Designing a minibinder against a Streptomyces transposase/invertase

The target was a Streptomyces transposase/invertase of the TIGR01784 family, or possibly one domain of it.

Target sequence: MATYTPRFPGRGTLVEEAMSEGEAKGEAKGRAADILRILDRRGIEVSEAVRESVTSCTDLDALGTWLDRSLTASAAEELFDGA

Starting binder sequence: DERERIIAVARAALRGMVGSQASEEEAEAMLEVISKNDKLLRIALVLGELSPRTRVYTFQRLREEFYEALAREAAQ

The predicted pose of the binder on its target:
Amino acid sequence: MATYTPRFPGRGTLVEEAMSEGEAKGEAKGRAADILRILDRRGIEVSEAVRESVTSCTDLDALGTWLDRSLTASAAEELFDGA
Amino acid sequence: DERERIIAVARAALRGMVGSQASEEEAEAMLEVISKNDKLLRIALVLGELSPRTRVYTFQRLREEFYEALAREAAQ
């Protein structure tokens, strides 16, 4: 029997599958928002297609790579290079 | 005055990293260099809006850029 116990106040119930999925989606949304904020502050134009790709992604590994690239990219499309 | 507002936001964000990530002296030195570099200033400006883990990561990358900028000036 799983012994996972959430440590986050405000999460409420212990629904392991829903909590794990919700936590990943929340973290992905946070990373996507961070990526877009960084690009915006750097003055990098973000097309609707790129914005949709970033915001719809739930792969934390991909988003982490894109976050790193957002600090140095010259164009938003460079986030996706070498995927 | 808009630029000074932006610098004030960046200063507050860098000071938020003091203790765990930087000393007060390092943060002020970074701000001095960053305020002269529009690319770095734009990155520092966003620090306060970022999630905690991204903020630390971004600060570390900003610090690397700061030391690279110092090295470039010294080689001039």
């Amino acid at each position: 029997m799983a012994t996972y116990t959430p440590r986050f106040p405000g999460r409420g119930t212990l629904v392991e599958e829903a909590m794990s999925e919700g936590e990943a989606k929340g973290e992905a949304k946070g990373r996507a928002a961070d990526i877009l904020r960084i690009l915006d502050r750097r003055g990098i134009e973000v097309s609707e297609a790129v914005r949709e790709s970033v915001t719809s992604c739930t792969d934390l590994d991909a988003l982490g790579t894109w976050l790193d690239r957002s600090l140095t990219a010259s164009a938003a499309e460079e986030l996706f290079d070498g995927a | 005055d808009e630029r000074e507002r932006i610098i004030a936001v960046a200063r507050a964000a860098l000071r938020g990293m003091v203790g765990s990530q930087a000393s007060e002296e390092e943060a002020e030195a970074m701000l001095e260099v960053i305020s002269k570099n529009d690319k770095l200033l734009r990155i520092a400006l966003v620090l306060g809006e970022l999630s905690p883990r991204t903020r630390v990561y971004t600060f570390q990358r900003l610090r690397e850029e700061f030391y690279e900028a110092l090295a470039r000036e010294a080689a001039q």

All the structures and binding outcomes here were computed, and none was measured.

1. We begin with isoleucine in place of the binder's Ser51, a loop residue that formed both backbone and side-chain hydrogen bonds with the target's Asp34. At a glance, the substitution seemed to hurt predicted binding badly. The variant could not be placed reliably on the target, and the starting design remained the template, the best design so far. Isoleucine has no hydroxyl to offer a carboxylate, which probably explains the loss.

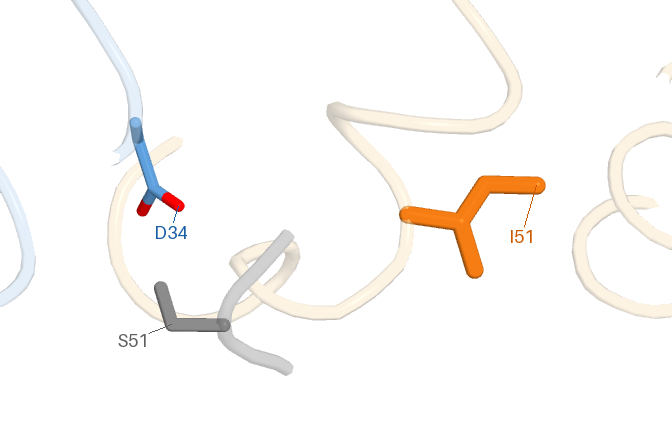
Isoleucine (orange) in place of Ser51 (gray), overlaid on the template's pose, with the target's Asp34 in blue. In every panel, a dashed line is a polar contact in that particular model; some don't hold up in repeat predictions, and the text doesn't count them.

2. Next came alanine in place of Arg61, in the binder's fourth helix, where the arginine formed a salt bridge with the target's Asp68 and rested against its Leu71. It would seem that this left predicted affinity lower. No dependable model of the complex emerged, but a methyl group was presumably too short to reach either partner.

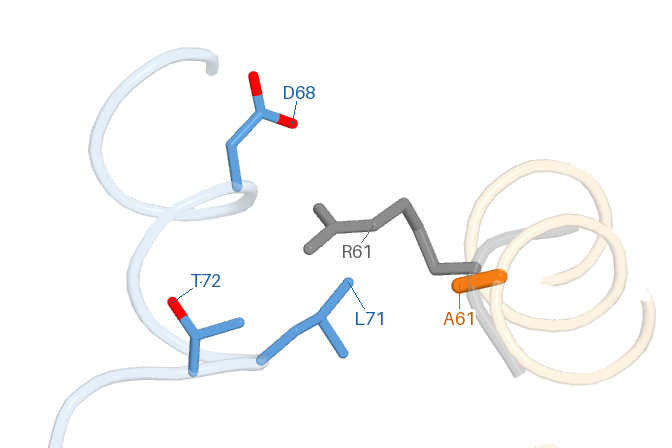
Alanine in place of Arg61, with the target's Asp68, Leu71 and Thr72.

3. This variant combined tryptophan in place of Glu49 with arginine in place of Ser51. Glu49, in the binder's third helix, had a salt bridge to the target's Arg41 and a backbone hydrogen bond to its Arg37, while Ser51 held the target's Asp34. Following the two substitutions, predicted binding was reduced, and the binding geometry became uncertain. Both put bulky groups where well-matched polar ones had been, so either could have been responsible.

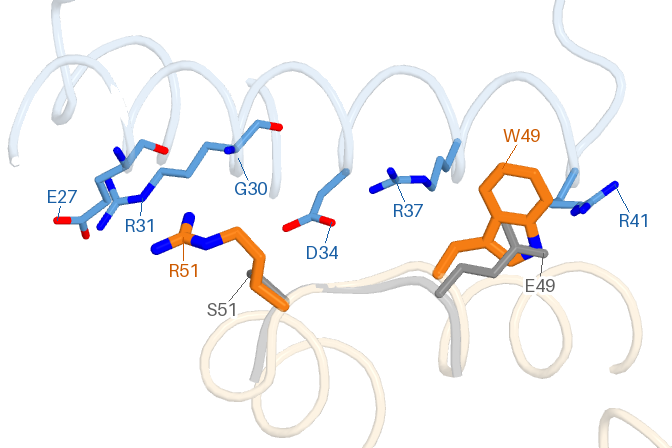
Tryptophan in place of Glu49 and arginine in place of Ser51, overlaid on the template's pose near the target's Asp34, Arg37 and Arg41.

4. Lysine in place of Glu49 changed only the binder's salt-bridge partner for the target's Arg41. In the modelled complex, this variant bound far less favorably than the template and found no convincing position. The likely reason is charge reversal, which set a positive side chain beside the target's Arg37 and Arg41.

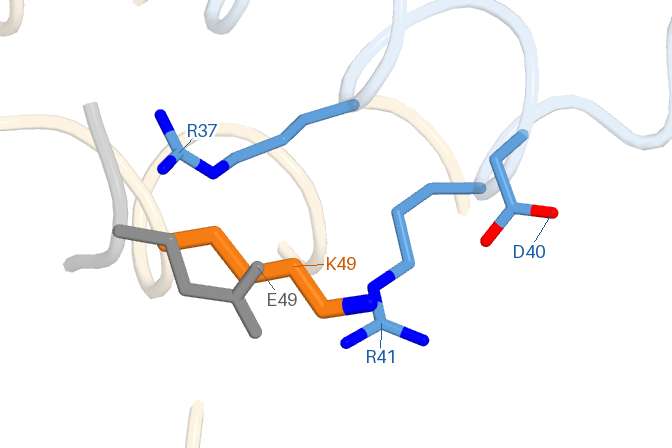
Lysine in place of Glu49, overlaid on the template's pose near the target's Arg37, Asp40 and Arg41.

5. Glycine in place of Val46 came together with phenylalanine in place of Tyr57. The valine, in the third helix, lay against the target's Arg37, Ile38 and Arg41. The tyrosine, in the fourth, hydrogen-bonded to the target's Asp68 and touched both it and Leu71. The pair's predicted affinity was compromised, with no reliable structure to inspect. Glycine removes packing surface and tends to loosen helices, though this variant alone could not separate that from the missing hydroxyl.

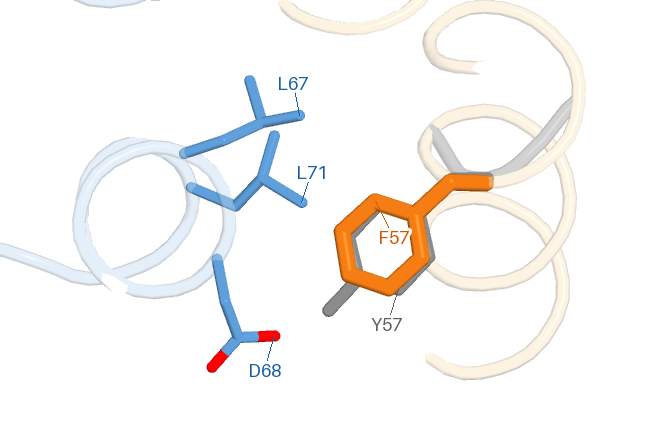
Phenylalanine in place of Tyr57, overlaid on the template's pose near the target's Leu67, Asp68 and Leu71.

6. Now consider arginine in place of Lys39, a third-helix residue that sat near the target's similarly charged Arg42. The variant was predicted to gain a great deal of affinity, and it became the template. The like charges remained close, but the new arginine packed against the target's Arg42 and Thr72 and hydrogen-bonded to the backbone of its Leu71. Elsewhere, the binder's Arg53 was no longer close to the target's Arg31. Arginine's longer reach and flat, hydrogen-bonding tip probably supplied contacts that lysine could not.

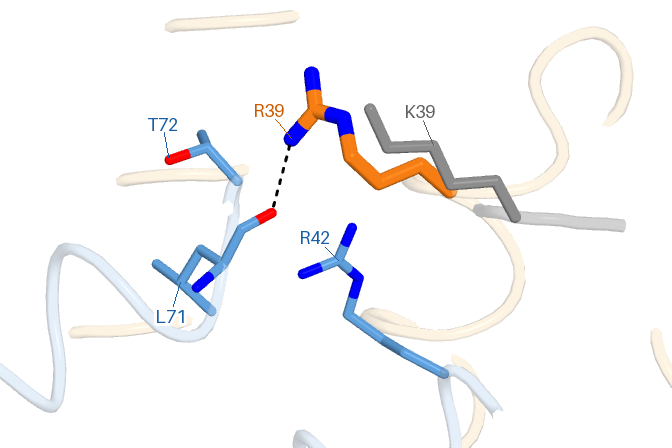
Arginine in place of Lys39, with the target's Arg42, Leu71 and Thr72.

7. Valine in place of Glu49 was paired with serine in place of Thr58. The glutamate still bridged to the target's Arg41, and the fourth-helix threonine only grazed the target's Ile38 and Leu71. On a quick reading, the pair seemed to hurt predicted binding severely. No trustworthy arrangement was found. Losing the salt bridge would fit the lysine result at position 49, although the serine may have contributed.

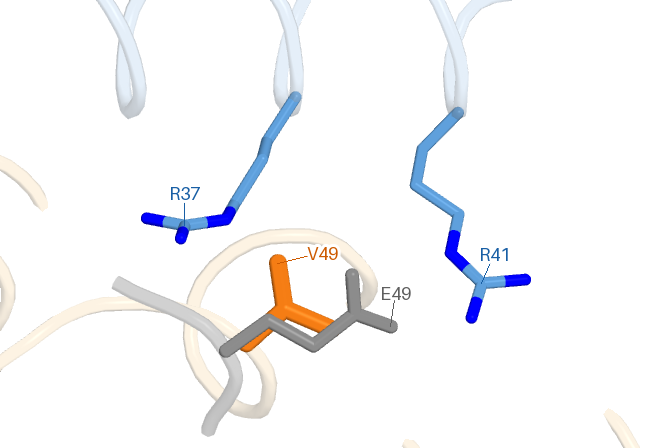
Valine in place of Glu49, overlaid on the template's pose near the target's Arg37 and Arg41.

8. Arginine in place of Leu50 altered a binder loop residue that nestled against the target's Asp34 and Ile38. This appeared to leave computed affinity much lower, and the binder's placement was unresolved. Despite the nearby aspartate, the spot probably suits a nonpolar side chain, since a charge is costly to bury against isoleucine.

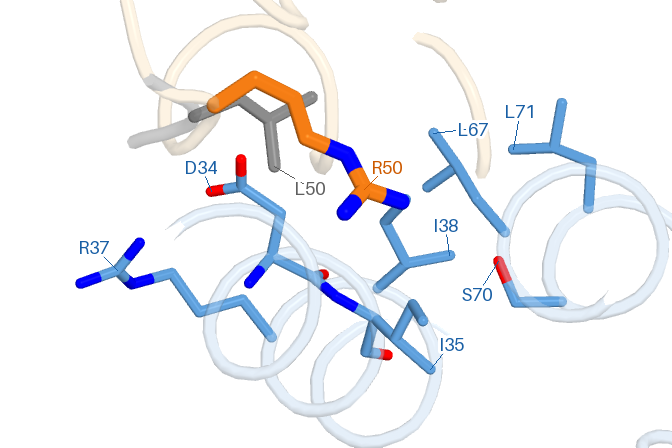
Arginine in place of Leu50, overlaid on the template's pose near the target's Asp34, Ile38 and Leu67.

9. Phenylalanine in place of Tyr57 then appeared alone. In this template, the tyrosine leaned on the target's Leu67 and hydrogen-bonded to its Asp68. Following the substitution, predicted binding was essentially unaltered, and the template stayed. The ring packed against both target residues without the hydrogen bond, while the binder's Arg42 lost its bond to the backbone of the target's Arg41. The hydroxyl thus seemed dispensable, pointing to glycine as the likelier problem in variant 5.

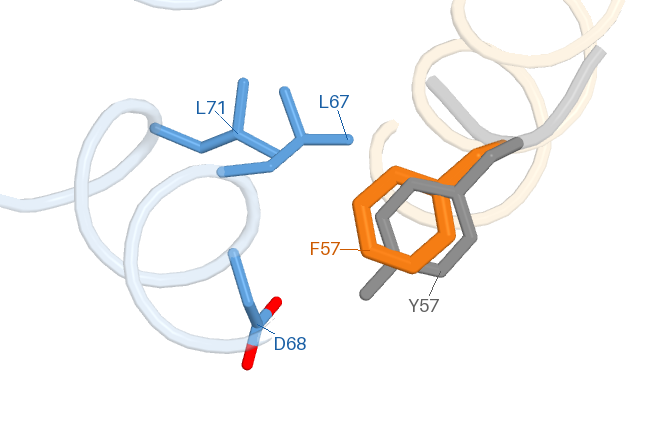
Phenylalanine in place of Tyr57, with the target's Leu67, Asp68 and Leu71.

10. Back in the third helix, lysine in place of Ile43 changed a residue that now rested on the target's Leu71. In the computed complex, this variant bound much less favorably than the template. It had no well-defined position, plausibly because a flexible, charged side chain made a poor partner for leucine.

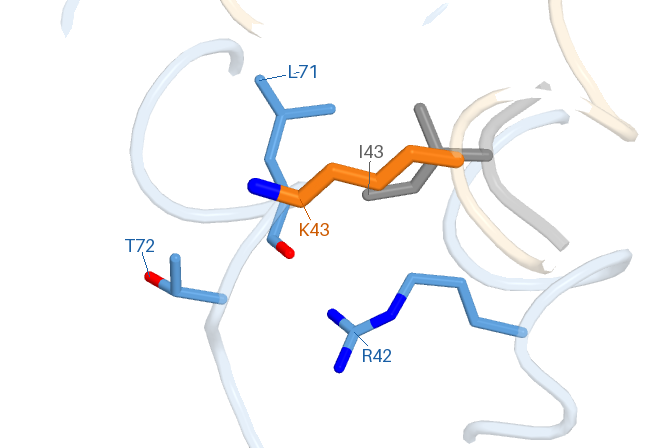
Lysine in place of Ile43, overlaid on the template's pose near the target's Arg42, Leu71 and Thr72.

11. Alanine in place of Ile43 put a small, uncharged residue at the same contact with the target's Leu71. Predicted affinity was severely compromised, again without a credible bound structure. Taken with the lysine result, this suggests that avoiding charge was not enough and that the position needed hydrophobic bulk.

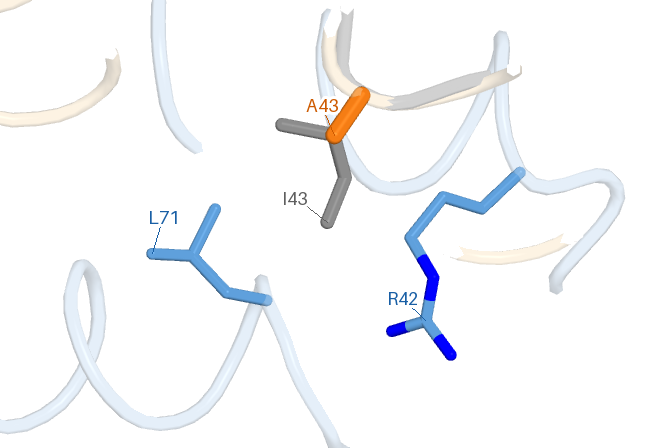
Alanine in place of Ile43, overlaid on the template's pose near the target's Arg42 and Leu71.

12. Lysine in place of Arg61 revisited the binder residue that paired with the target's Asp68 and lay against its Leu71. The variant was expected to keep roughly the template's affinity and was not carried forward. Lysine retained the leucine contact without the salt bridge. Set beside alanine's result, this suggests that a long side chain, perhaps helped by positive charge, mattered more than the bridge itself.

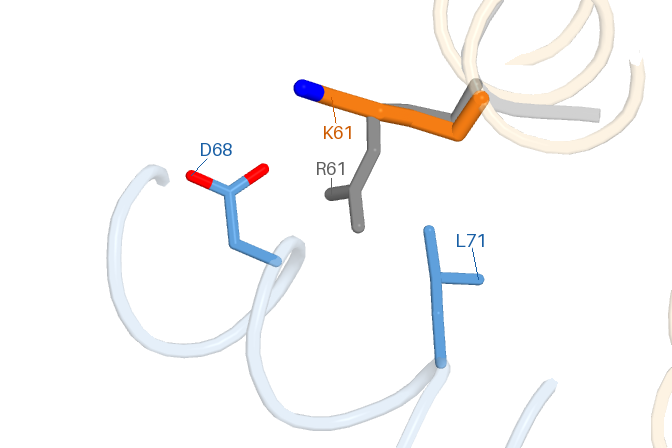
Lysine in place of Arg61, with the target's Asp68 and Leu71.

13. Valine in place of Leu45 shortened a third-helix side chain that only brushed the target's Arg41. At first look, the substitution seemed about neutral for predicted binding, so the template was unchanged. Valine made no lasting contact with the target, and the leucine's light touch had apparently been worth little.

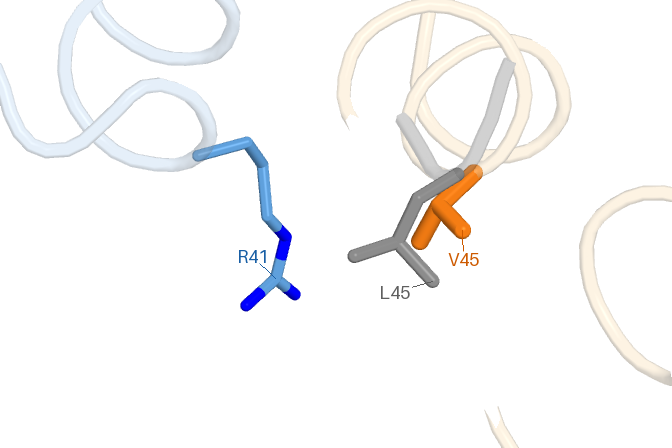
Valine in place of Leu45, with the target's Arg41.

14. Methionine in place of Tyr57 exchanged the binder's ring beside the target's Leu67 and Asp68 for a flexible chain. It would seem that this left modelled affinity lower. Methionine still reached the leucine but not the aspartate. Since phenylalanine had touched both and held its ground, the broad aromatic ring was probably the useful feature.

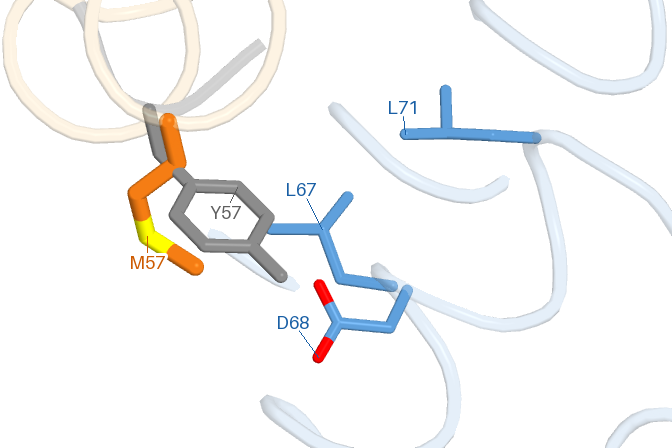
Methionine in place of Tyr57, with the target's Leu67, Asp68 and Leu71.

15. Serine in place of Leu45 put a small polar residue where the leucine had skimmed the target's Arg41. Following this substitution, predicted binding was enhanced, and the variant became the template. Ser45 made backbone and side-chain hydrogen bonds with that arginine, although the binder's Val46 lost contact with the target's Ile38. Valine had brought no gain here, so the benefit probably came from hydrogen bonding more than from smaller size.

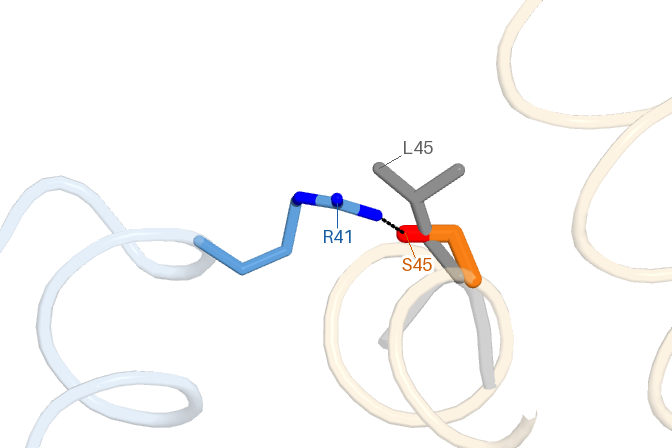
Serine in place of Leu45, with the target's Arg41.

16. The binder's loop then received phenylalanine in place of Leu50 and methionine in place of Ser51. The leucine had sat against the target's Asp34 and Ile38, and the serine had hydrogen-bonded to that aspartate. When modelled with the target, the variant bound far less favorably than the template and had no clear orientation. Crowding by the ring, loss of the hydroxyl, or both could account for this.

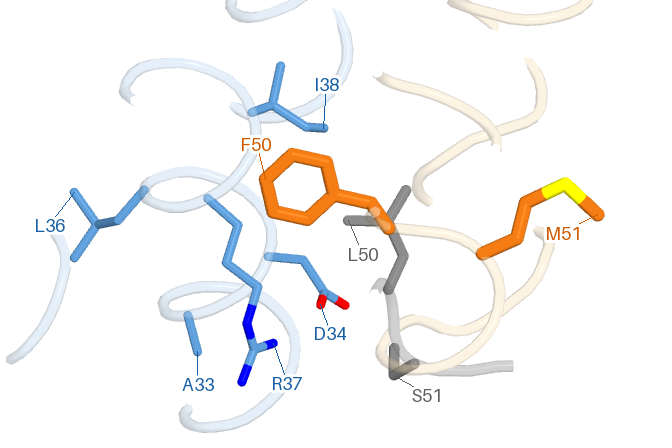
Phenylalanine in place of Leu50 and methionine in place of Ser51, overlaid on the template's pose near the target's Asp34, Arg37 and Ile38.

17. Methionine in place of Leu50 came with glycine in place of Arg53. The leucine touched the target's Asp34 and Ile38, and the fourth-helix arginine formed a salt bridge with the target's Glu27. In the prediction, affinity was compromised. Methionine kept only the isoleucine contact and glycine made no steady one, though the binder's Glu49 gained a salt bridge to the target's Arg37. The losses apparently outweighed that gain, but neither substitution can be singled out.

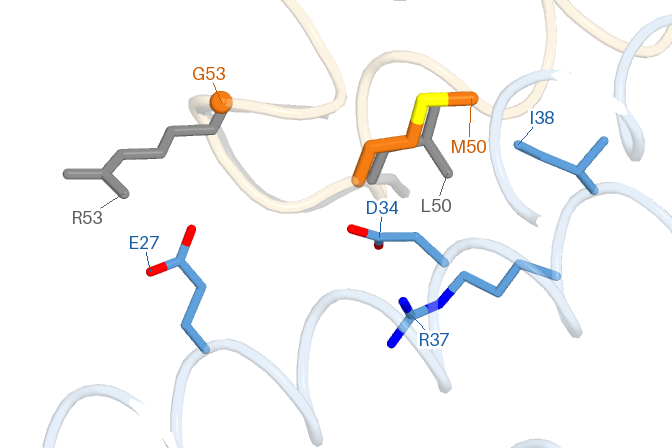
Methionine in place of Leu50 and glycine in place of Arg53, with the target's Glu27, Asp34, Arg37 and Ile38.

18. Serine in place of Asp1, at the binder's amino terminus, accompanied leucine in place of Ile6, in its first helix. Neither original residue had a persistent contact with the target. The variant was predicted to gain affinity, and it became the template. Ser1 made no steady contact, Leu6 just grazed the target's Arg41, and the binder's Val46 again met the target's Ile38. These small changes do not clearly explain the gain, though the helices may have settled differently.

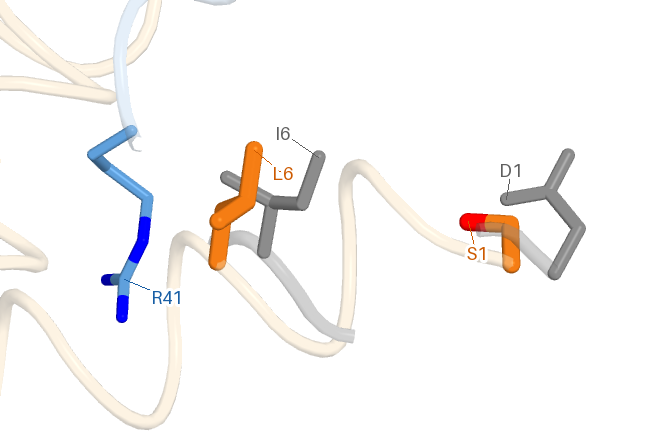
Serine in place of Asp1 and leucine in place of Ile6, with the target's Arg41.

19. Tryptophan in place of Glu49 and aspartate in place of Arg53 changed the binder's salt-bridge partners for the target's Arg41 and Glu27, respectively. In brief, the pair seemed to hurt predicted binding greatly. Tryptophan lay against the target's Arg41 and made a backbone hydrogen bond to its Arg37, while aspartate sat near its similarly charged Glu27. Two lost bridges and a new repulsion were the likely cause, in unknown shares.

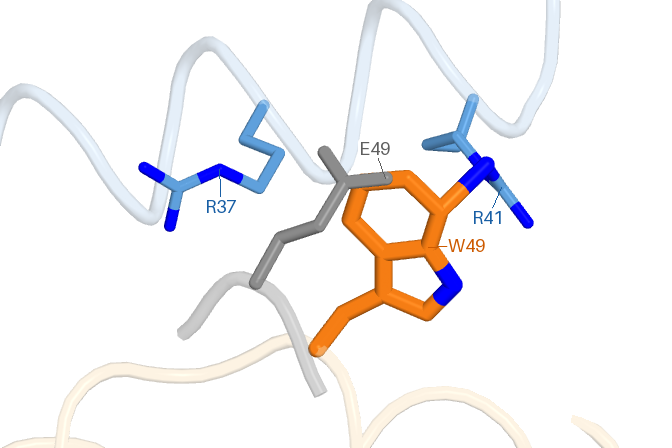
Tryptophan in place of Glu49, with the target's Arg37 and Arg41.

The best design overall was variant 18, which had a confidently modelled interface and was predicted to bind far better than the start. It carried serine in place of Asp1, leucine in place of Ile6, arginine in place of Lys39 and serine in place of Leu45.

Final binder sequence: SERERLIAVARAALRGMVGSQASEEEAEAMLEVISKNDRLLRIASVLGELSPRTRVYTFQRLREEFYEALAREAAQ

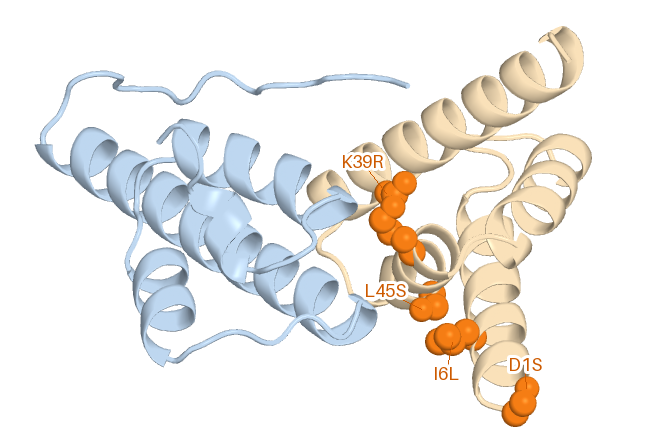
The whole final complex, with the target pale blue, the binder pale orange and the side chains that differ from the start as orange spheres.

So what does this target want from a binder? The predictions favored an interface carried by the binder's third and fourth helices and the loop between them. At its nonpolar center, they favored isoleucine at 43, leucine at 50 and probably valine at 46, covering the target's Leu71 and Ile38. An aromatic ring at 57, with or without a hydroxyl, suited the target's Leu67 and Asp68.

Around that center, they favored matched polar partners: arginine at 39 for the backbone of the target's Leu71, serine at 45 and glutamate at 49 for its Arg41, and serine at 51 for its Asp34. Position 61 accepted either arginine or lysine. The binder's Arg53 paired with the target's Glu27 but was never changed alone, and the binder's Arg42 and Thr54 made hydrogen bonds whose value went untested. Its Ser1 and Leu6 were favored as a pair.

The predictions argued against positive charge at binder positions 43, 49 and 50, bulky replacements for Ser51, trimming 43 or 61 to alanine, and giving up the ring at 57. Their gains came from keeping the established contacts and changing positions that had engaged the target little or not at all.